Nanobody variants against an IDEAL domain-containing protein

The nanobody covered a surface built mostly of β-strands on an IDEAL domain-containing protein from Bacillales, where hydrophobic side chains lay among histidines and several glutamates.

Target sequence: MYTDERKEERKHVSWHEVLREIASLDGQERTLVHAAYGDHVDLVVSGGDAGYVLIQWKEYAREIRHYVLTTKQIDVEVTGRIITVEGEGLPVPADWAISLEQAIPLLGDLLQTCEQKENADLQWLLLETEPAQMS

Starting nanobody: QVQLQESGGGLVQPGGSLRLSCAASGFPLFLYPMSWVRQAPGEGREWVSSIGWNSDEKYYADSVKGRFTIARDNVKNTLYLLMDSLKSDDTAVYYCARSYWFGPKPRFSYWGQGTQVTVSS

Modelled complex:
């Protein structure tokens, strides 16, 4: 049984500081921000290449719900994009590559409230609901 | 379909080394925290190591710290456990697991069938 392994990584930071770090993602020197709220949720924002990011939201309860933010506007000529994480180019579906500028207001609200919201262009996609295995 | 397939176990003498591999299929490895868990004969399952979304999010049980290294290759979709300075106490079946990262007790959504590591003189 590991008793303390993950709490050492959780700094007590304001949502303004987290949003500032997200806004600094450039796909080169800064490519990932991971924010956690207790043992209930994780927000992971990755990339920043040409201002595009991958946005993940995980909720932990009886089930694990794993979401990705998607764009409702899809260019049928573009099937995928590369999101760079720590020097590795990782292919994702094109509708998972979100304009950072477009996402900032939604992410600011999410960080303040921990409630998912959508807008005219952005919606959350539930990738999967996973069974949680009790230890 | 999510699958995790461990390999690389075997019989080794004390002080020896092994590299365990876990081939993931049905999901991109880079989207998930991953863990190694082991179970010695007649014992409960013991968490060994975890890796998060960041490369610096690597964690180890005190019993293996300094001897084991977790790593992953997101391009090959494979998780690794590099085990050095093996001791008889490390004898166990080792499981690769897809985990969530932040809770007082680890929870795992999927895991493989395991690979046997035996450290014996």
């Amino acid at each position: 049984m590991y008793t303390d392994e993950r709490k050492e990584e959780r700094k007590h930071v304001s949502w303004h500081e987290v949003l500032r770090e997200i806004a600094s993602l450039d796909g080169q020197e800064r490519t990932l921000v991971h924010a956690a709220y207790g043992d209930h949720v994780d927000l992971v924002v990755s990339g920043g290449d040409a201002g595009y990011v991958l946005i993940q939201w995980k909720e932990y309860a009886r089930e694990i719900r794993h979401y990705v933010l998607t764009t409702k506007q899809i260019d049928v000529e573009v099937t995928g994009r590369i999101i760079t994480v720590e020097g590795e180019g990782l292919p994702v579906p094109a509708d998972w590559a979100i304009s950072l500028e477009q996402a900032i207001p939604l992410l600011g609200d999410l960080l303040q409230t921990c409630e998912q919201k959508e807008n005219a262009d952005l919606q959350w996609l539930l990738l999967e609901t996973e069974p949680a295995q009790m230890s | 379909q999510v699958q995790l397939q461990e390999s690389g176990g075997g019989l080794v003498q004390p002080g020896g080394s092994l590299r365990l591999s876990c081939a993931a299929s049905g999901f991109p490895l880079f989207l998930y925290p991953m863990s190694w868990v082991r179970q010695a004969p007649g014992e409960g399952r013991e968490w060994v190591s975890s890796i998060g979304w960041n490369s610096d999010e690597k964690y180890y049980a005190d019993s293996v710290k300094g001897r084991f290294t977790i790593a992953r290759d997101n391009v090959k979709n494979t998780l690794y456990l590099l085990m050095d300075s093996l001791k008889s106490d490390d004898t166990a079946v080792y499981y690769c697991a897809r985990s969530y990262w932040f809770g007082p007790k680890p929870r795992f959504s999927y895991w493989g069938q395991g690979t046997q590591v035996t450290v014996s003189s």

All structures and binding effects here came from computation rather than experiment. Numbering is sequential along each chain and follows no antibody scheme. Each trial mutated the incumbent, the best design up to that point.

Trial 1. F30A+R107Y was predicted to weaken binding greatly. In CDR1, Phe30 had rested against target Leu54, Leu90 and Val92, while CDR3 Arg107 only grazed the target's C-terminal tail. The variant could not be placed reliably. Stripping an aromatic ring from a hydrophobic patch seemed the likelier cause, though neither mutation was tested alone.

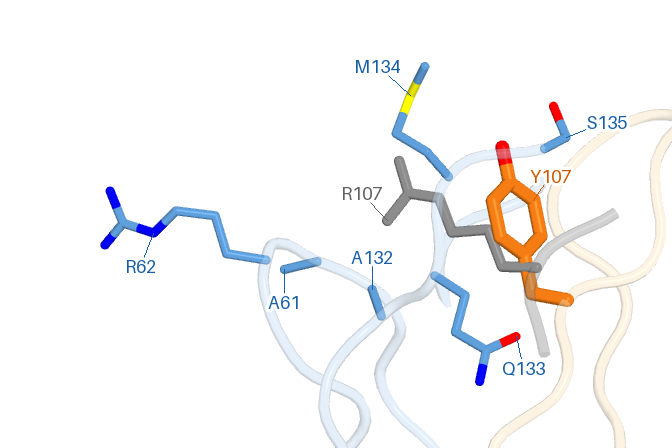
R107Y near target Ala132, Gln133 and Met134, with the old side chain gray, the new one orange and target residues blue. Throughout, dashed lines are the polar contacts of just the one model drawn; the text counts only contacts that most of the models share.

Trial 2. R98K left predicted binding about the same, and the starting design remained the incumbent. CDR3 Arg98 had formed salt bridges with target Glu128 and Glu130, whereas lysine reached only Glu128. Binder Leu31 also gained contact with target Trp96. Either positive side chain apparently suited this acidic site.

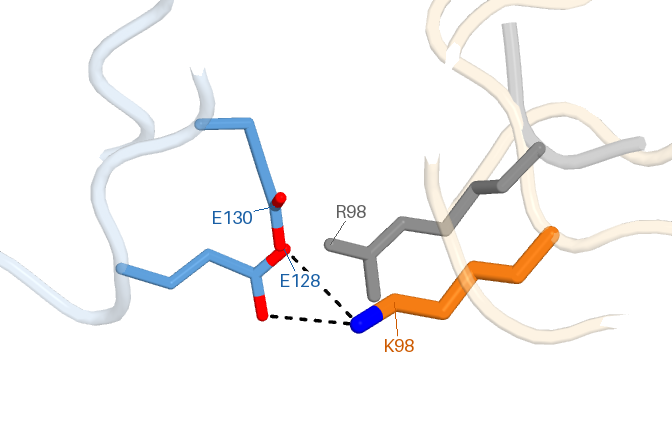
R98K beside target Glu128 and Glu130.

Trial 3. Y32L+W101D was expected to give a much weaker binder. Binder Tyr32 had both touched and hydrogen-bonded to target His66 and Glu128, and binder Trp101 had leaned on target Arg6. Leucine cannot make those hydrogen bonds, and aspartate added negative charge against an acidic target. With no dependable model of the complex, both explanations remained conjecture.

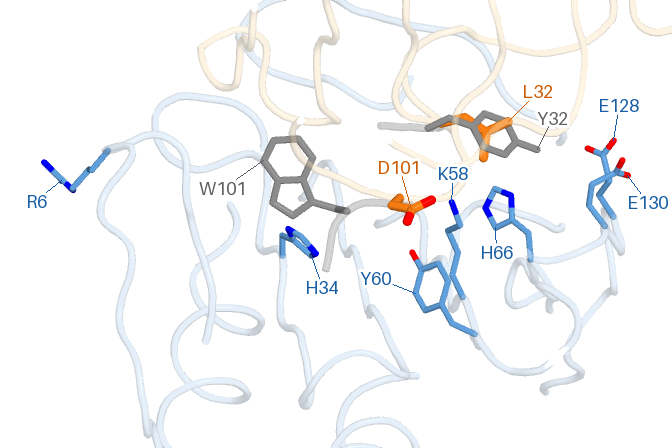
Y32L+W101D with target Arg6, His66 and Glu128.

Trial 4. L31T+W53Y+R98Y+F102Y sharply weakened predicted binding. Binder Leu31 had touched target Gln56, and CDR2 Trp53 had spanned target Leu32, His34, Asp42, Val44 and Lys58. Both side chains became smaller, while binder position 98 lost the charge behind its salt bridges. Binder Phe102 had only brushed target Asp39. No clear binding orientation emerged, and no single mutation could be blamed.

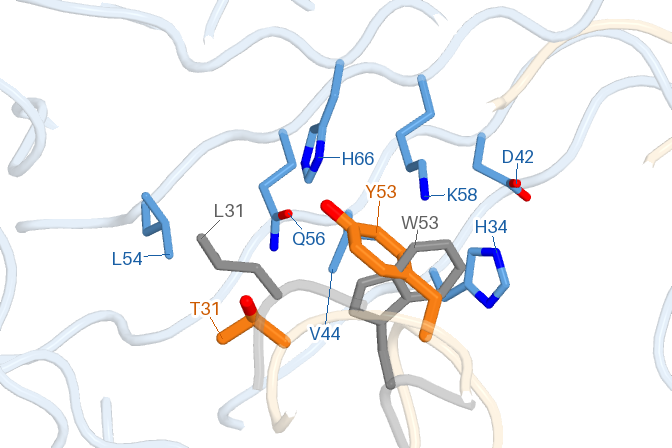
W53Y and L31T laid onto the incumbent's pose, near target His34, Val44 and Gln56.

Trial 5. L31Q was predicted to weaken binding severely. Binder Leu31 had lain against target Gln56, and with glutamine there, the nanobody's placement became uncertain. Because the two side chains are similar in size, this single change suggested that the position needed a nonpolar surface, despite its polar neighbor.

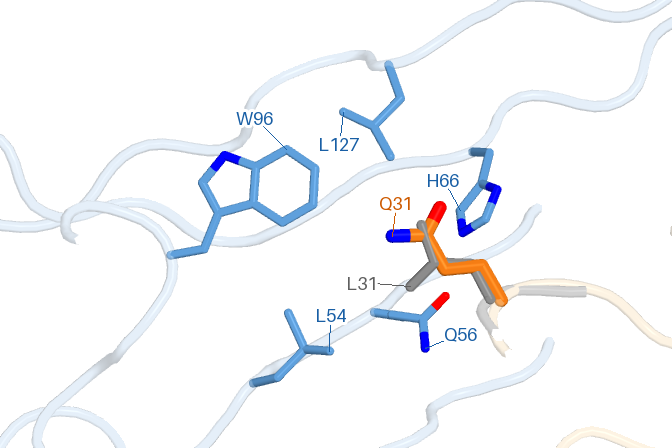
L31Q laid onto the incumbent's pose, among target Leu54, Gln56 and Trp96.

Trial 6. With L31F+N54D+S55G+Y59R, the nanobody was expected to be a far weaker binder. In CDR2, Asn54 had contacted target Leu32, Ser55 had hydrogen-bonded to target Glu86, and Tyr59 had skimmed target Glu5. The new complex was too uncertain to read. Crowding of binder Phe31 against target Gln56, repulsion between the new aspartate and Glu86, and loss of the serine hydroxyl were all plausible costs.

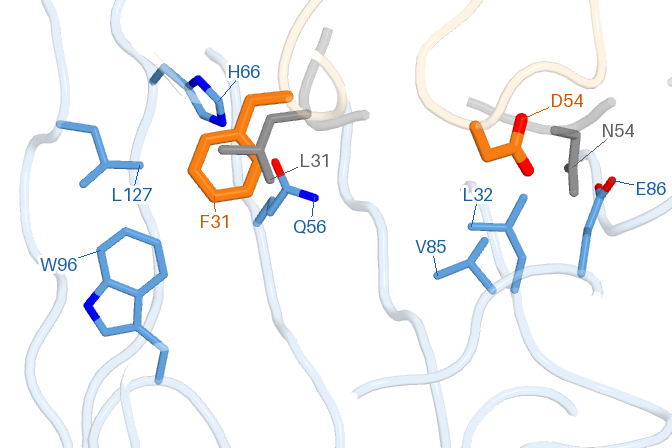
L31F and N54D with target Leu32, Gln56, Glu86 and Trp96.

Trial 7. W53P+N54L brought a large predicted loss of binding. The two binder residues had shared target Leu32, with Trp53 also covering the strands around target His34 and Val44. No trustworthy arrangement replaced this one. Proline lacks the broad indole surface and restricts the backbone, so it may have both emptied the site and distorted CDR2.

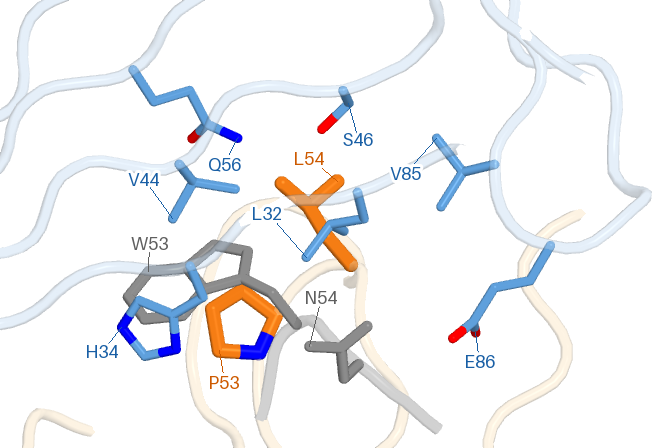
W53P+N54L laid onto the incumbent's pose, near target Leu32, His34 and Val44.

Trial 8. Y32D+R98K+S99W+P106N was predicted to weaken binding greatly, and its contacts could not be assigned. R98K had been tolerated alone, which pointed toward the other mutations. Replacing binder Tyr32 would have put an acid near target Glu128. Binder Ser99 and Pro106 had scarcely reached target Lys58 and Arg6, respectively, but a bulky tryptophan or the loss of proline could have reshaped CDR3.

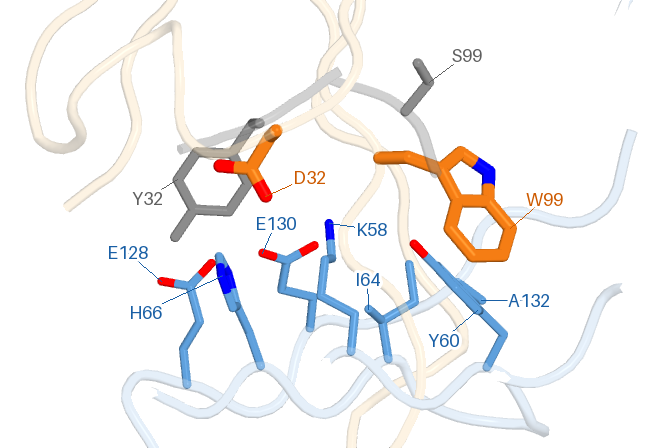
S99W and Y32D laid onto the incumbent's pose, near target Lys58, His66 and Glu128.

Trial 9. F30L+S55G+R98F+Y100F was expected to make a much weaker binder. It shrank binder Phe30 at the hydrophobic patch, removed the hydroxyl near target Glu86, and erased the charge paired with target Glu128 and Glu130. Binder Tyr100, which had lain against target Tyr60 and Ile64, kept its ring. Without a reliable bound structure, these effects could not be separated.

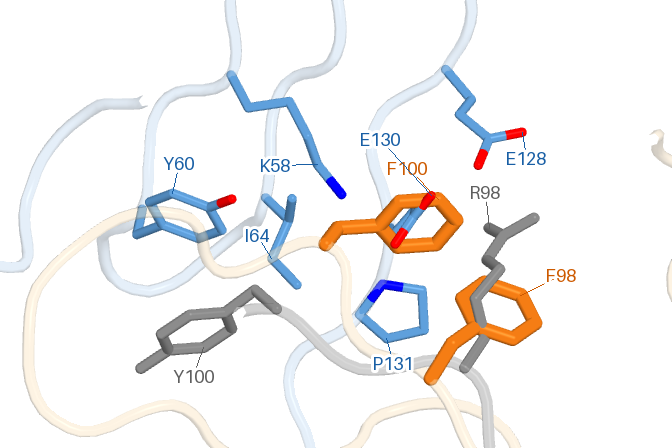
Y100F and R98F laid onto the incumbent's pose, near target Tyr60, Ile64, Glu128 and Glu130.

Trial 10. F102Y was predicted to strengthen binding, and the variant replaced the starting design as the incumbent. Where binder Phe102 had hardly met target Asp39, tyrosine settled against target Tyr60 and Met134. The hydroxyl may have favored a new, partly exposed position for the ring. Elsewhere, binder Asn74 gained a backbone hydrogen bond with target Glu88, and binder Tyr32 lost its packing against target Glu128.

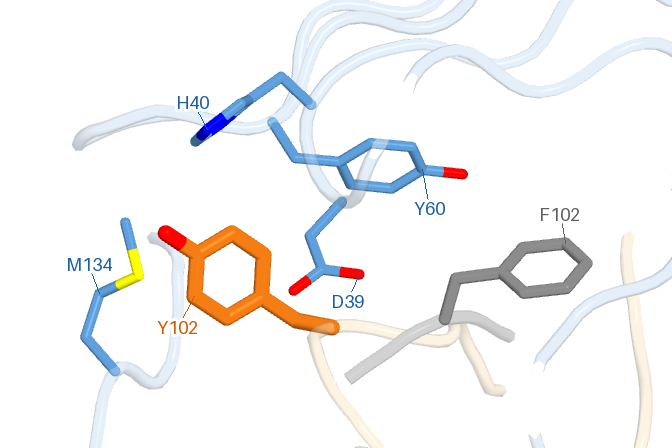
F102Y near target Asp39, Tyr60 and Met134, with the old binder laid onto the new pose.

Trial 11. P104Q weakened predicted binding and was dropped. Binder Pro104 had lightly touched target Glu5 and Arg6, whereas glutamine found no lasting partner. Binder Tyr59 also lost contact with target Lys7. These peripheral changes explained little; proline's rigidity may have helped hold CDR3 in shape.

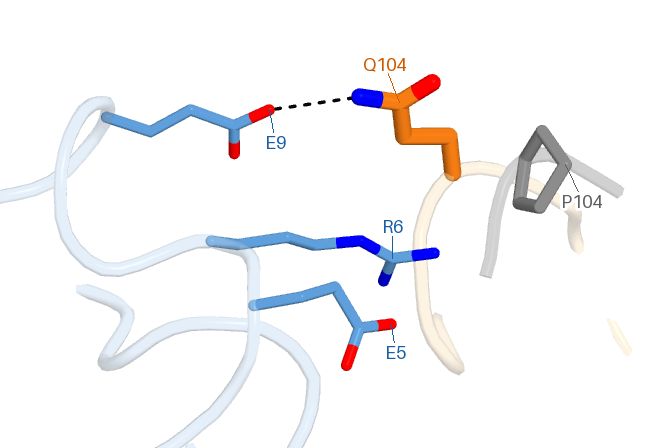
P104Q near target Glu5, Arg6 and Glu9.

Trial 12. N54S+Y100L was expected to give a stronger binder, and both mutations joined F102Y in the incumbent. Binder Ser54 traded asparagine's contact with target Leu32 for a hydrogen bond to target Glu86. Binder Leu100 kept contact with target Ile64 and lost tyrosine's links to Tyr60 and the Gln133 backbone, but gained contact with target Glu130 and a backbone hydrogen bond to Lys58. Binder Trp101 took up target Tyr60 as binder Tyr102 left it for target His34. The smaller side chains may have let the loops seat better, though their contributions were not isolated.

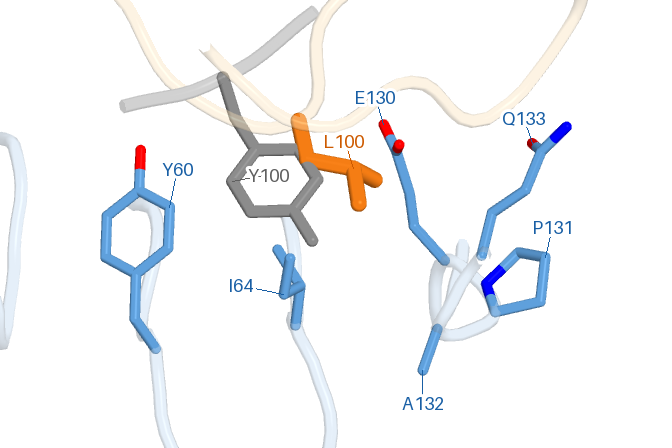
Y100L among target Tyr60, Ile64, Glu130 and Gln133.

Trial 13. S55K+S99A+Y102L+S109K strengthened predicted binding, and all four were carried forward. In a shifted pose, binder Lys55 kept the backbone hydrogen bond to target Glu86, lost serine's side-chain bond, and formed a salt bridge with target Glu88. Binder Lys109 replaced a hydrogen bond to target Glu130 with salt bridges to both Glu128 and Glu130. Binder Ala99 stayed marginal, and Leu102 gave up tyrosine's contacts with target His34 and Asp42. Binder Trp53 gained a hydrogen bond to target Gln56, while binder Tyr32 let go of target Glu128. Charge pairing was a plausible source of the gain, but the credit belonged to the set.

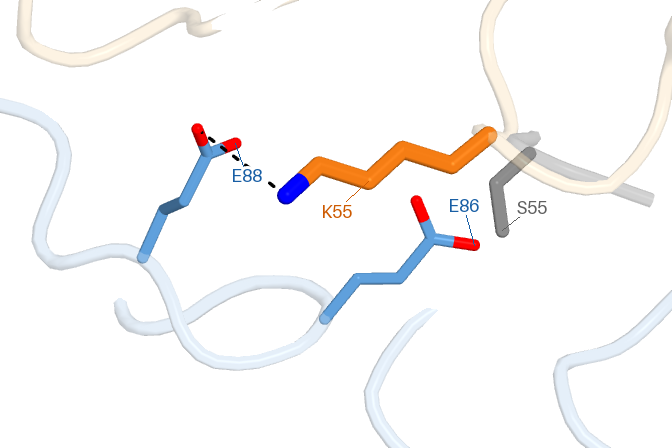
S55K beside target Glu86 and Glu88.

Trial 14. L31I+Y32G+K55E+L100F was predicted to weaken binding drastically, and no credible complex was obtained. Glycine removed the binder ring that had met target His66, and glutamate reversed the charge facing target Glu86 and Glu88. Either could have been costly, as could reshaping the binder leucines that touched target Trp96 and Ile64.

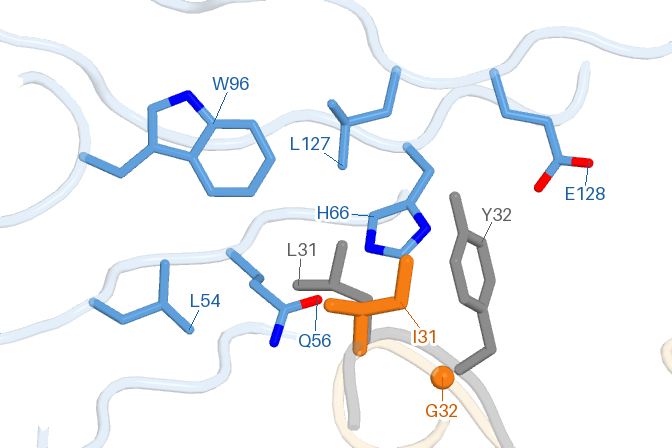
L31I and Y32G laid onto the incumbent's pose, near target Gln56, His66 and Trp96.

Trial 15. L31I+E57D was expected to yield a far weaker binder, so the incumbent stood. Binder Ile31 retained leucine's contacts with target Gln56 and Trp96. Binder Asp57, however, lost glutamate's hydrogen bond and packing with target His34, and binder Lys55 lost its salt bridge to target Glu88. Aspartate was probably too short to reach the histidine, although a cost from isoleucine's branching could not be excluded.

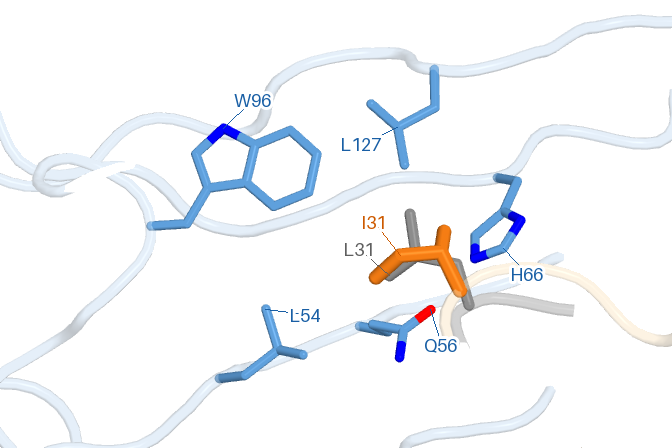
L31I among target Leu54, Gln56 and Trp96.

The best design came from trial 13 and was predicted to bind far more strongly than the start, with a confidently modelled interface. It carried N54S+S55K+S99A+Y100L+F102L+S109K.

Final nanobody: QVQLQESGGGLVQPGGSLRLSCAASGFPLFLYPMSWVRQAPGEGREWVSSIGWSKDEKYYADSVKGRFTIARDNVKNTLYLLMDSLKSDDTAVYYCARALWLGPKPRFKYWGQGTQVTVSS

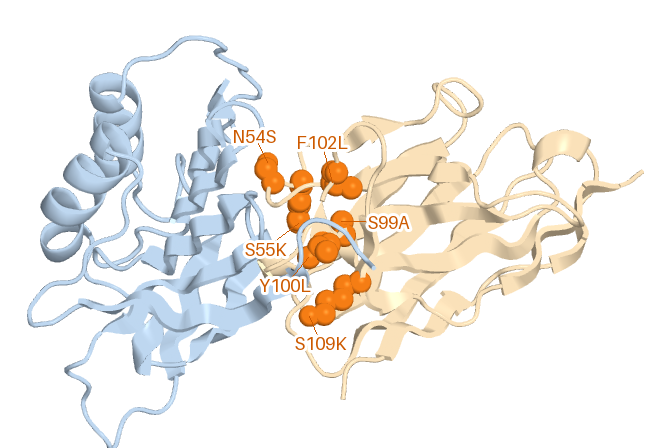
The final complex, with the target pale blue, the binder pale orange and side chains that differ from the start as orange spheres.

Against this target, the predictions favored hydrophobic anchors flanked by partners for its glutamates. The binder's anchors were aromatic Phe30 on target Leu54, Leu90 and Val92; nonpolar Leu31 on target Gln56 and Trp96; Tyr32 on target His66; broad Trp53 across target His34, Asp42, Val44 and Lys58; and Leu100 and Trp101 on target Ile64 and Tyr60. Around them, binder Ser54, Lys55 and Asn74 offered hydrogen bonds or positive charge to target Glu86 and Glu88. Binder Arg98 and Lys109 countered the target's Glu128 and Glu130 pair, and binder Glu57 had the length to reach target His34.

The predictions disfavored glutamine in place of binder Leu31 or Pro104. Less directly, since these changes came in combinations, they argued against shrinking the aromatics at binder positions 30, 32 and 53, neutralizing Arg98, shortening Glu57, or adding acids opposite the target's glutamates.